How does a small helical protein grip a surface where long, positively charged side chains lie among exposed aromatic rings? Charged groups need partners to repay the water they lose, while rings need close nonpolar neighbors. That is the problem posed by this site on a ProQ/FinO domain-containing protein from Escherichia coli.

Target sequence: MLLPVKKKKKRRRFPRQPHWTHEFTHDCVEKVKSLFPHLRAEGGGFLPLKIGITNDFAAFLTEHPETELTLDEWSCAISCITTRQVYLQRTAVAGIPRYGLDGLPAGQVSECDALNARRWLAVREQQKLKMKTMQEQSASTEKTER

Starting design, a 65-residue minibinder with three helices: EYENLSDEELMELMFEIMMDQYGRRYGEEEARRMFRRFERAYEEMSEEEFFEEFFDFFGRYFRRY

The two are predicted to dock like this:
């Protein structure tokens, strides 16, 4: 922890795809919504998706080369969609059906997946609580280091 | 829905996520190594940056979909 400061500028600690900006991600999600409106859920976000649906999309692209959504854009959108709070809440219950690219049921949320979703929800809630606390401390004072 | 967790409780929760998703794919030894990187990051980064990195890592690299 001490050493990286001496020789070079701070680097990203974990790999990223730099072109997946917030704006790019938003556009990708909108494209998926437009192409697959039947996968959208009432109340916002998406229905629980089939495990392996990305392979189905790849096959879809080979049969529909005119599609204006690349595999990279799909991956970006799915990464965002499946980590949103509303999606995690929807998948936190085992036995809930998953839906394939065609909109038909394809598997279910397993007990393990539901447990994992509940863990992610807990992390999301802690993120919110800690951010709220930091904002309140900054608003009242501007001294202590974080 | 949730109460404020201690740092230890939060790290335990994130460890469970790491083992379930990363460990299942790459093995427990690799998952423990990766988790130690996140533990160190938690101490070195702002909390805002840390959570963004954690979610981004899993959202970008561990798509079961």
């Amino acid at each position: 922890m001490l050493l990286p400061v001496k020789k070079k500028k701070k680097r990203r600690r974990f790999p990223r795809q730099p072109h997946w900006t917030h704006e790019f991600t938003h556009d990708c999600v909108e494209k998926v919504k437009s192409l697959f409106p039947h996968l959208r859920a009432e109340g916002g976000g998406f229905l629980p998706l089939k495990i392996g649906i990305t392979n189905d999309f790849a096959a879809f692209l080979t049969e529909h080369p005119e599609t204006e959504l690349t595999l990279d854009e799909w991956s970006c959108a799915i990464s965002c969609i499946t980590t949103r709070q509303v999606y995690l809440q929807r998948t936190a219950v085992a036995g809930i059906p998953r839906y394939g690219l065609d909109g038909l049921p394809a598997g279910q949320v397993s007990e393990c997946d539901a447990l994992n979703a509940r863990r992610w929800l807990a992390v999301r809630e802690q993120q919110k609580l800690k951010m709220k606390t930091m904002q309140e401390q900054s608003a009242s004072t501007e001294k202590t280091e974080r | 829905e949730y109460e404020n967790l201690s740092d230890e409780e939060l790290m335990e929760l994130m460890f469970e996520i790491m083992m379930d998703q990363y460990g299942r794919r790459y093995g427990e030894e690799e998952a423990r190594r990766m988790f130690r990187r996140f533990e160190r990051a938690y101490e070195e980064m702002s909390e805002e940056e840390f959570f963004e990195e954690f979610f981004d890592f899993f959202g970008r690299y561990f798509r079961r979909y």

All structures and effects on binding here are computed, not measured, and reflect how a structure prediction model judges the interface. Every mutation is in the binder, and each mutant is compared with the baseline, the best design so far.

## Mutant 1

In the binder's third helix, F51 lies against target V123, Q127 and K130, and R60 against target Q17 and W20. What follows from F51L and R60S?

Predicted binding is about the same, so the baseline stays. L51 keeps only target Q127, and S60 just grazes the surface. Binder E53 gains hydrogen bonds to the backbone of target R13 and F14, which may offset the losses.

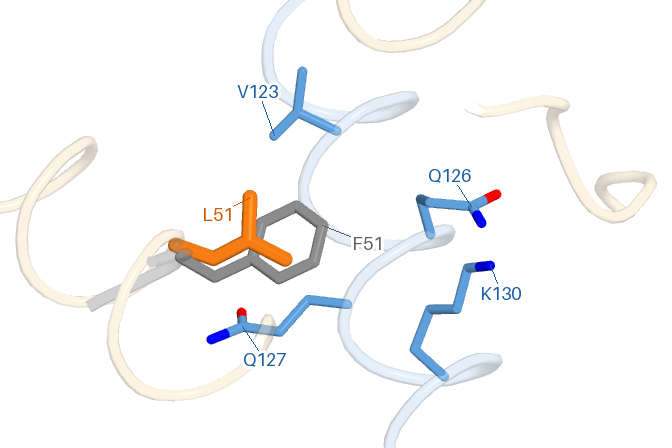
F51L beside target V123, Q126, Q127 and K130, with the old side chain gray, the new one orange and target residues blue. Here and below, any dashes link polar atoms that lie close in one sampled model; the description keeps to bonds found in a majority of the models.

## Mutant 2

Binder E16, in the first helix, forms a salt bridge with target R119, while R60 rests on target Q17 and W20. How do E16T and R60A fare?

The mutant ranks level with the baseline and is not kept. T16 still touches target R119 without the charge pairing, and A60 only brushes target S79. Neither the salt bridge nor the long arginine seems essential.

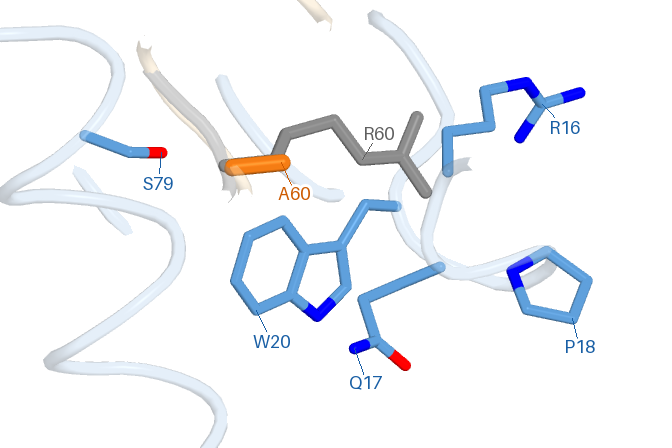
R60A with target R16, Q17, P18, W20 and S79.

## Mutant 3

Binder F54 touches target W120. The terminal Y65 sits among target L49, I51, I53, I78 and T82, and hydrogen-bonds to target Y87, R98 and the backbone of I53 and T54. What do F54I and Y65D do?

They are predicted to weaken binding and are dropped. No reliable pose emerges. A short, charged aspartate would suit the tyrosine's largely nonpolar pocket poorly, though F54I may contribute too.

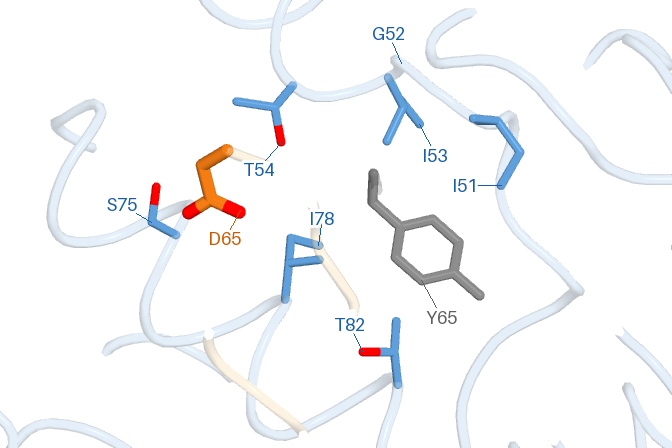
Y65D, laid onto the earlier design's pose, with target I51, G52, I53, T54, S75, I78 and T82.

## Mutant 4

Binder F54 and F58, a turn apart in the third helix, both contact target W120. What happens with F54W and F58M?

Predicted affinity is higher, and this becomes the baseline. M58 stays against target W120, while W54 only skims it and V123. Binder Q21 gains a hydrogen bond to target N116, and binder F57 meets target P15. Flexible methionine may let the helices settle better around the tryptophan, but the two mutations cannot be judged separately.

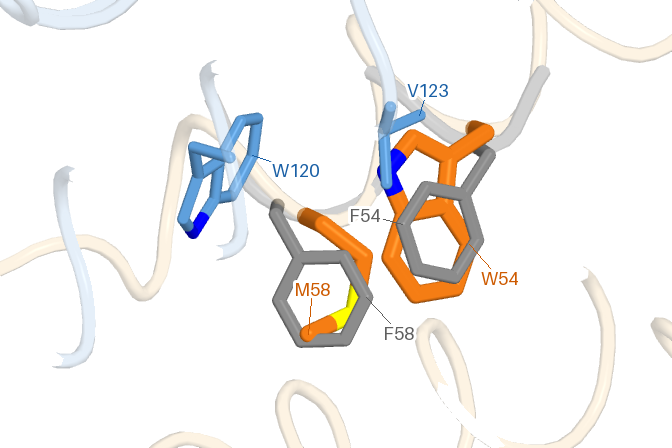
F58M and F54W with target W120 and V123.

## Mutant 5

Binder R37, in the second helix, lies on target F14 and hydrogen-bonds to the backbone of target R13. Binder D56 pairs with target R16. What is the effect of R37M and D56P?

Predicted binding is much weaker, and the baseline stands. The pose shifts, M37 has no lasting contact, and P56 meets target S79 and C80. Both polar links to the target's loop are gone, and a proline inside the third helix probably distorts it.

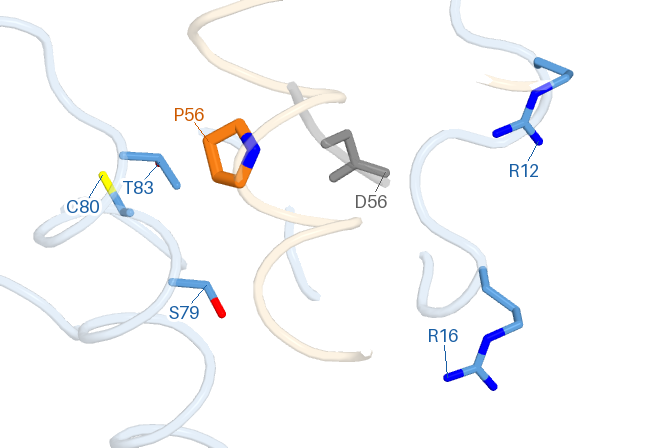
D56P with target R12, R16, S79, C80 and T83.

## Mutant 6

Binder L10, in the first helix, touches target Q126, and R37 holds target R13 and F14. Where do L10A and R37A leave the design?

It ranks far worse and is set aside. The alanines still reach target Q126 and F14, but the bond to target R13 disappears, as do backbone hydrogen bonds from binder E3 and L5 to target Q126. Shortening both side chains may loosen two separate parts of the interface.

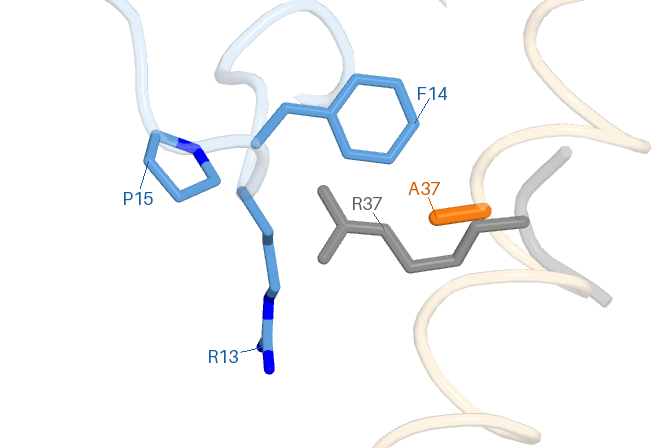
R37A with target R13, F14 and P15.

## Mutant 7

Binder G59, late in the third helix, lightly touches target S79, T83 and W120. R63, in the tail, grazes target N116. What comes of G59P and R63F?

The pair is predicted to strengthen binding and is carried forward. P59 nestles against all three of the glycine's neighbors, while F63 finds no consistent partner. The proline ring plausibly fills a gap and stiffens the helix end, although an indirect effect of F63 remains possible.

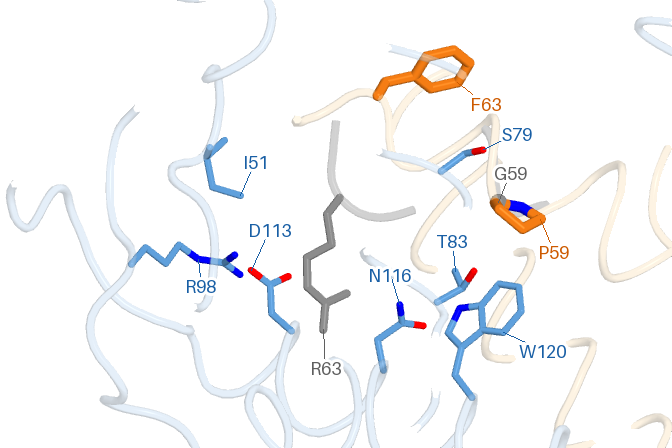
G59P and R63F with target I51, S79, T83, R98, D113, N116 and W120.

## Mutant 8

Binder R37 rests on target F14, and F51 spans target V123, Q127 and K130. How does the interface respond to R37S and F51P?

Predicted affinity is far lower, so neither is kept. The binder shifts, leaving S37 and P51 in faint contact with target R13 and M131, respectively. Leucine was tolerated at 51, so a proline disrupting the helix is a likelier cause than the missing ring. R37 has also now been replaced in three poorly ranked mutants.

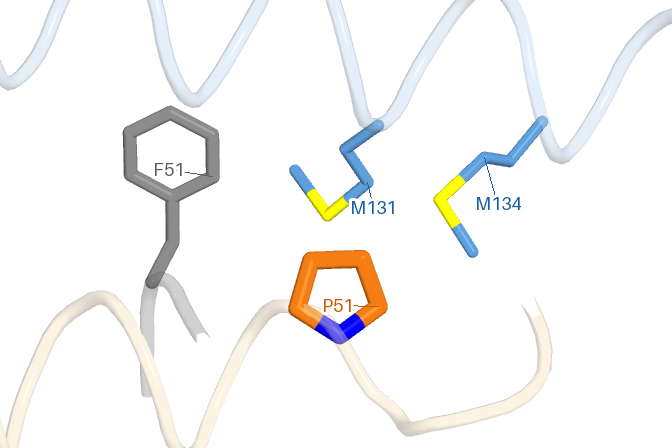
F51P with target M131 and M134, the old binder laid onto the new pose.

## Mutant 9

Binder E16 pairs with target R119, and P59 fits against target S79, T83 and W120. What do E16D and P59N bring?

They are predicted to weaken binding greatly and are discarded. D16 loses hold of the target. N59 hydrogen-bonds to the backbone of target S79 but leaves W120, and binder F62 loses target T83 and W120. Since E16T was tolerated, suspicion falls on losing the proline, though aspartate may also destabilize the first helix.

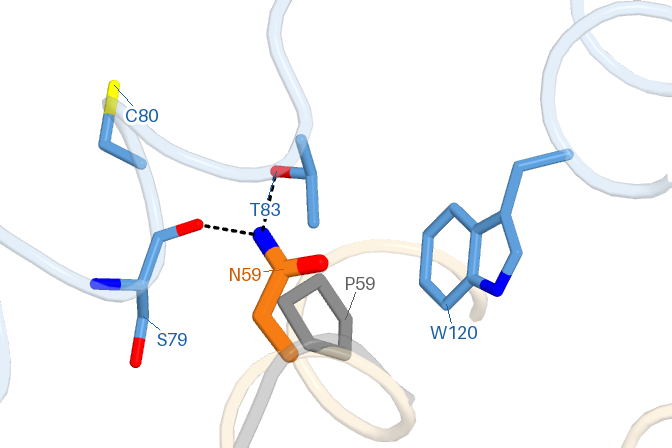
P59N with target S79, C80, T83 and W120.

## Mutant 10

Binder E1 has no regular partner, and E43, in the second helix, only brushes target K7. Do E1Q and E43R matter?

The mutant ranks far worse, leaving the baseline in place. Neither new residue engages the target, yet binder E3, L13 and Q21 lose contacts with target Q126, A122 and N116, respectively. Local contacts do not explain this; added positive charge near a basic target is one possibility.

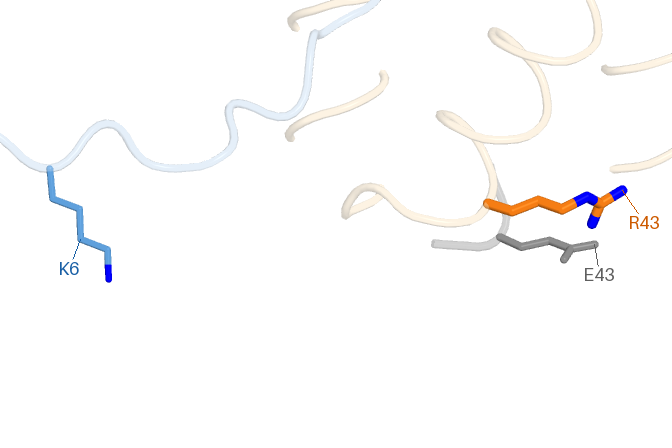
E43R with target K6.

## Mutant 11

Binder R40 makes no stable contact, and E43 grazes target K7. Binder R64 touches target I51, bonds backbone to backbone with target G52 and forms a salt bridge with target D113. What results from R40A, E43M and R64K?

Predicted binding is far weaker, and all three are dropped. The complex cannot be placed with confidence. Lysine keeps the charge but lacks arginine's broad hydrogen-bonding group, which may matter here. Losing E43 again is another candidate.

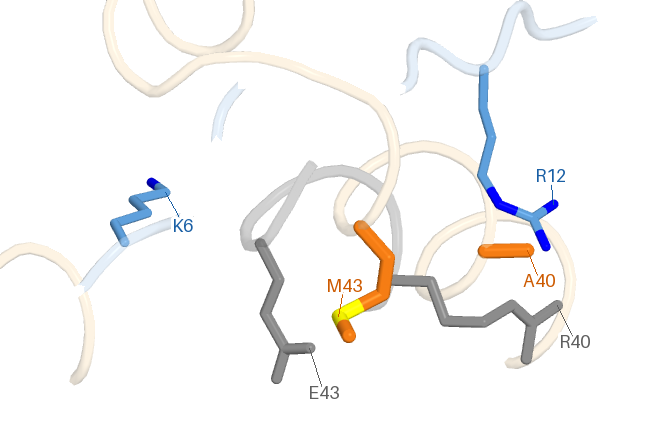
E43M and R40A, laid onto the earlier design's pose, with target K6 and R12.

## Mutant 12

Binder Q21, in the first helix, hydrogen-bonds to target N116 and W120. F62, in the tail, covers target T83 and W120. How do Q21I and F62G compare?

Predicted affinity drops sharply, and the baseline is unchanged. I21 touches the same residues but cannot form the side-chain hydrogen bonds, and G62 loses contact. Binder Y65 also loses its backbone bond to target I53. The surroundings of target W120 probably benefit from both a polar partner and nonpolar cover.

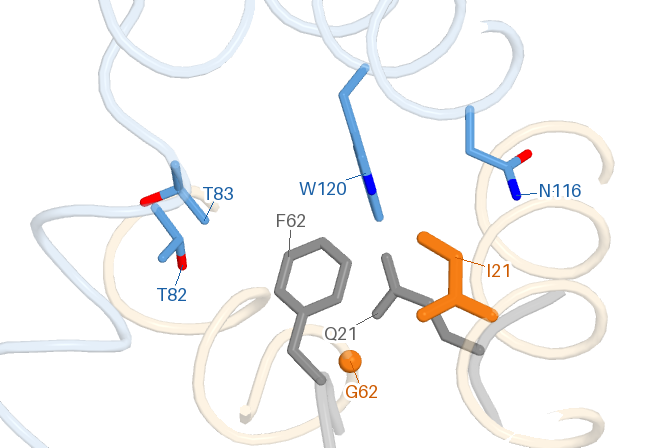
Q21I and F62G with target T82, T83, N116 and W120.

## Mutant 13

Binder Y42 skims target K130, E47 forms a salt bridge with it, and F55 lies across target W120, V123, R124 and Q127. What happens with Y42F, E47L and F55N?

This combination ranks far worse and is not adopted. F42 now meets target F14, L47 stays by target K130, and N55 hardly reaches target Q127. First-helix contacts with target N116, R119 and A122 are lost too. The helices may have rearranged, but no single mutation can be blamed.

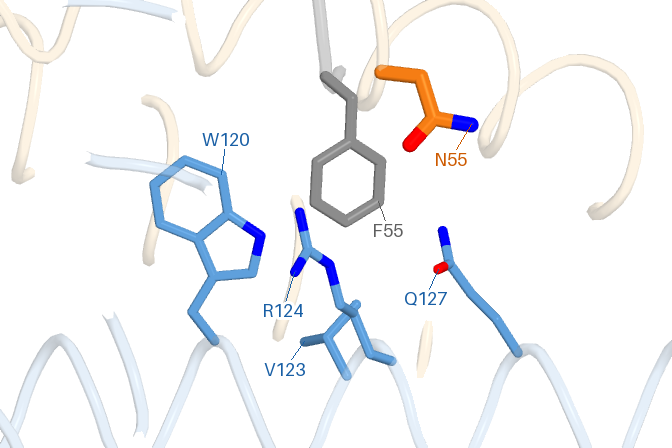
F55N with target W120, V123, R124 and Q127.

## Mutant 14

Binder D20, in the first helix, pairs with target R119, and F51 contacts target V123, Q127 and K130. What is the result of D20N and F51I?

Predicted binding is much weaker, so the baseline holds. N20 hydrogen-bonds to target N116 instead, and I51 keeps only target Q127. The tolerated leucine had that same contact, so the cause may be the lost negative charge or isoleucine's branching, which suits a helix less well.

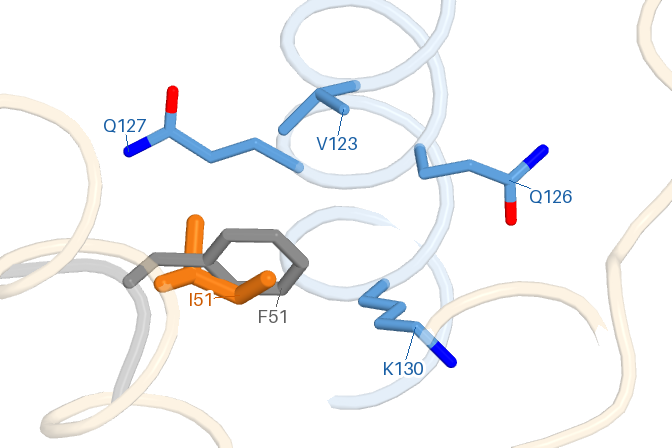
F51I with target V123, Q126, Q127 and K130.

## Mutant 15

The backbone of binder E3 hydrogen-bonds to target Q126, while R64 engages target I51, G52 and D113. How does the design take E3A and R64F?

Predicted affinity is far lower, with no dependable pose, and the mutant is dropped. Alanine could retain a backbone bond, but phenylalanine cannot pair with target D113. Together with the lysine result, this suggests a preference for arginine at 64, though neither replacement was tested alone.

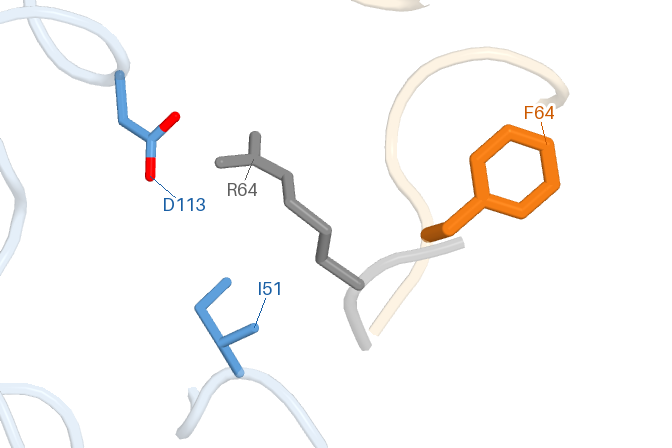
R64F with target I51 and D113.

## Mutant 16

Binder S46, just before the third helix, has no persistent contact. E47 pairs with target K130, and F55 covers target W120, V123, R124 and Q127. What do S46P, E47L and F55N do together?

They are predicted to strengthen binding, giving a new baseline. L47 lies against target K130, M131 and M134, and N55 hydrogen-bonds to target Q127. Mutant 13 shares both mutations, so the difference lies in adding S46P, retaining Y42, or both. P46 stays off the target but may position the helix so that these contacts form.

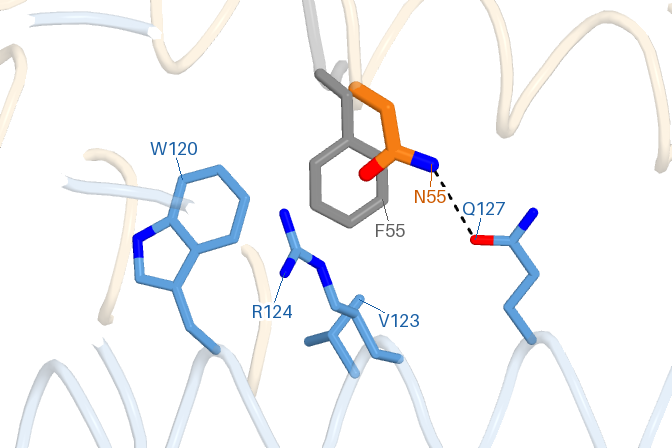
F55N with target W120, V123, R124 and Q127.

## What this target wants

Mutant 16 is the best design overall and ranks far better than the start, with a confidently predicted interface. It carries S46P, E47L, F54W, F55N, F58M, G59P and R63F.

Final sequence: EYENLSDEELMELMFEIMMDQYGRRYGEEEARRMFRRFERAYEEMPLEEFFEEWNDFMPRYFFRY

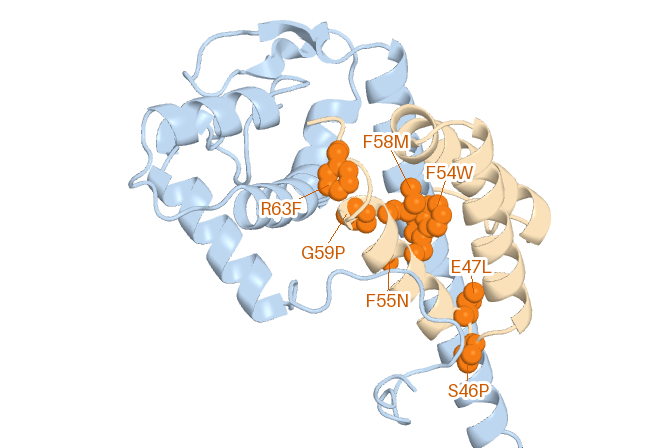
The whole final complex, with the target pale blue, the binder pale orange and the side chains that differ from the start as orange spheres.

The predictions favor nonpolar cover for target W120 and its neighbors from binder I17, M58 and P59, with F62 on target T83 and a hydrogen bond to W120 from binder Q21. In the tail, they favor an arginine at 64 for target D113 and a tyrosine at 65, whose ring and hydroxyl suit a nonpolar pocket with polar partners.

Along the target's long helix, the favored binder offers L10 and L13 for packing, a leucine at 47 for target M131 and M134, and an asparagine at 55 for target Q127. The last two succeed only in the design with P46 and Y42. Target F14 is enclosed by binder M34, R37, F38 and A41, while acidic binder E53 and D56 meet the nearby arginines.

Binder positions 16, 51 and 60 tolerate some substitutions. The predictions argue against prolines at 51 or 56, a charge in place of Y65, stripping F62, replacing R37 or R64, and removing the acids at 20 and 43. Because mutations always came in groups, each of these preferences is an inference.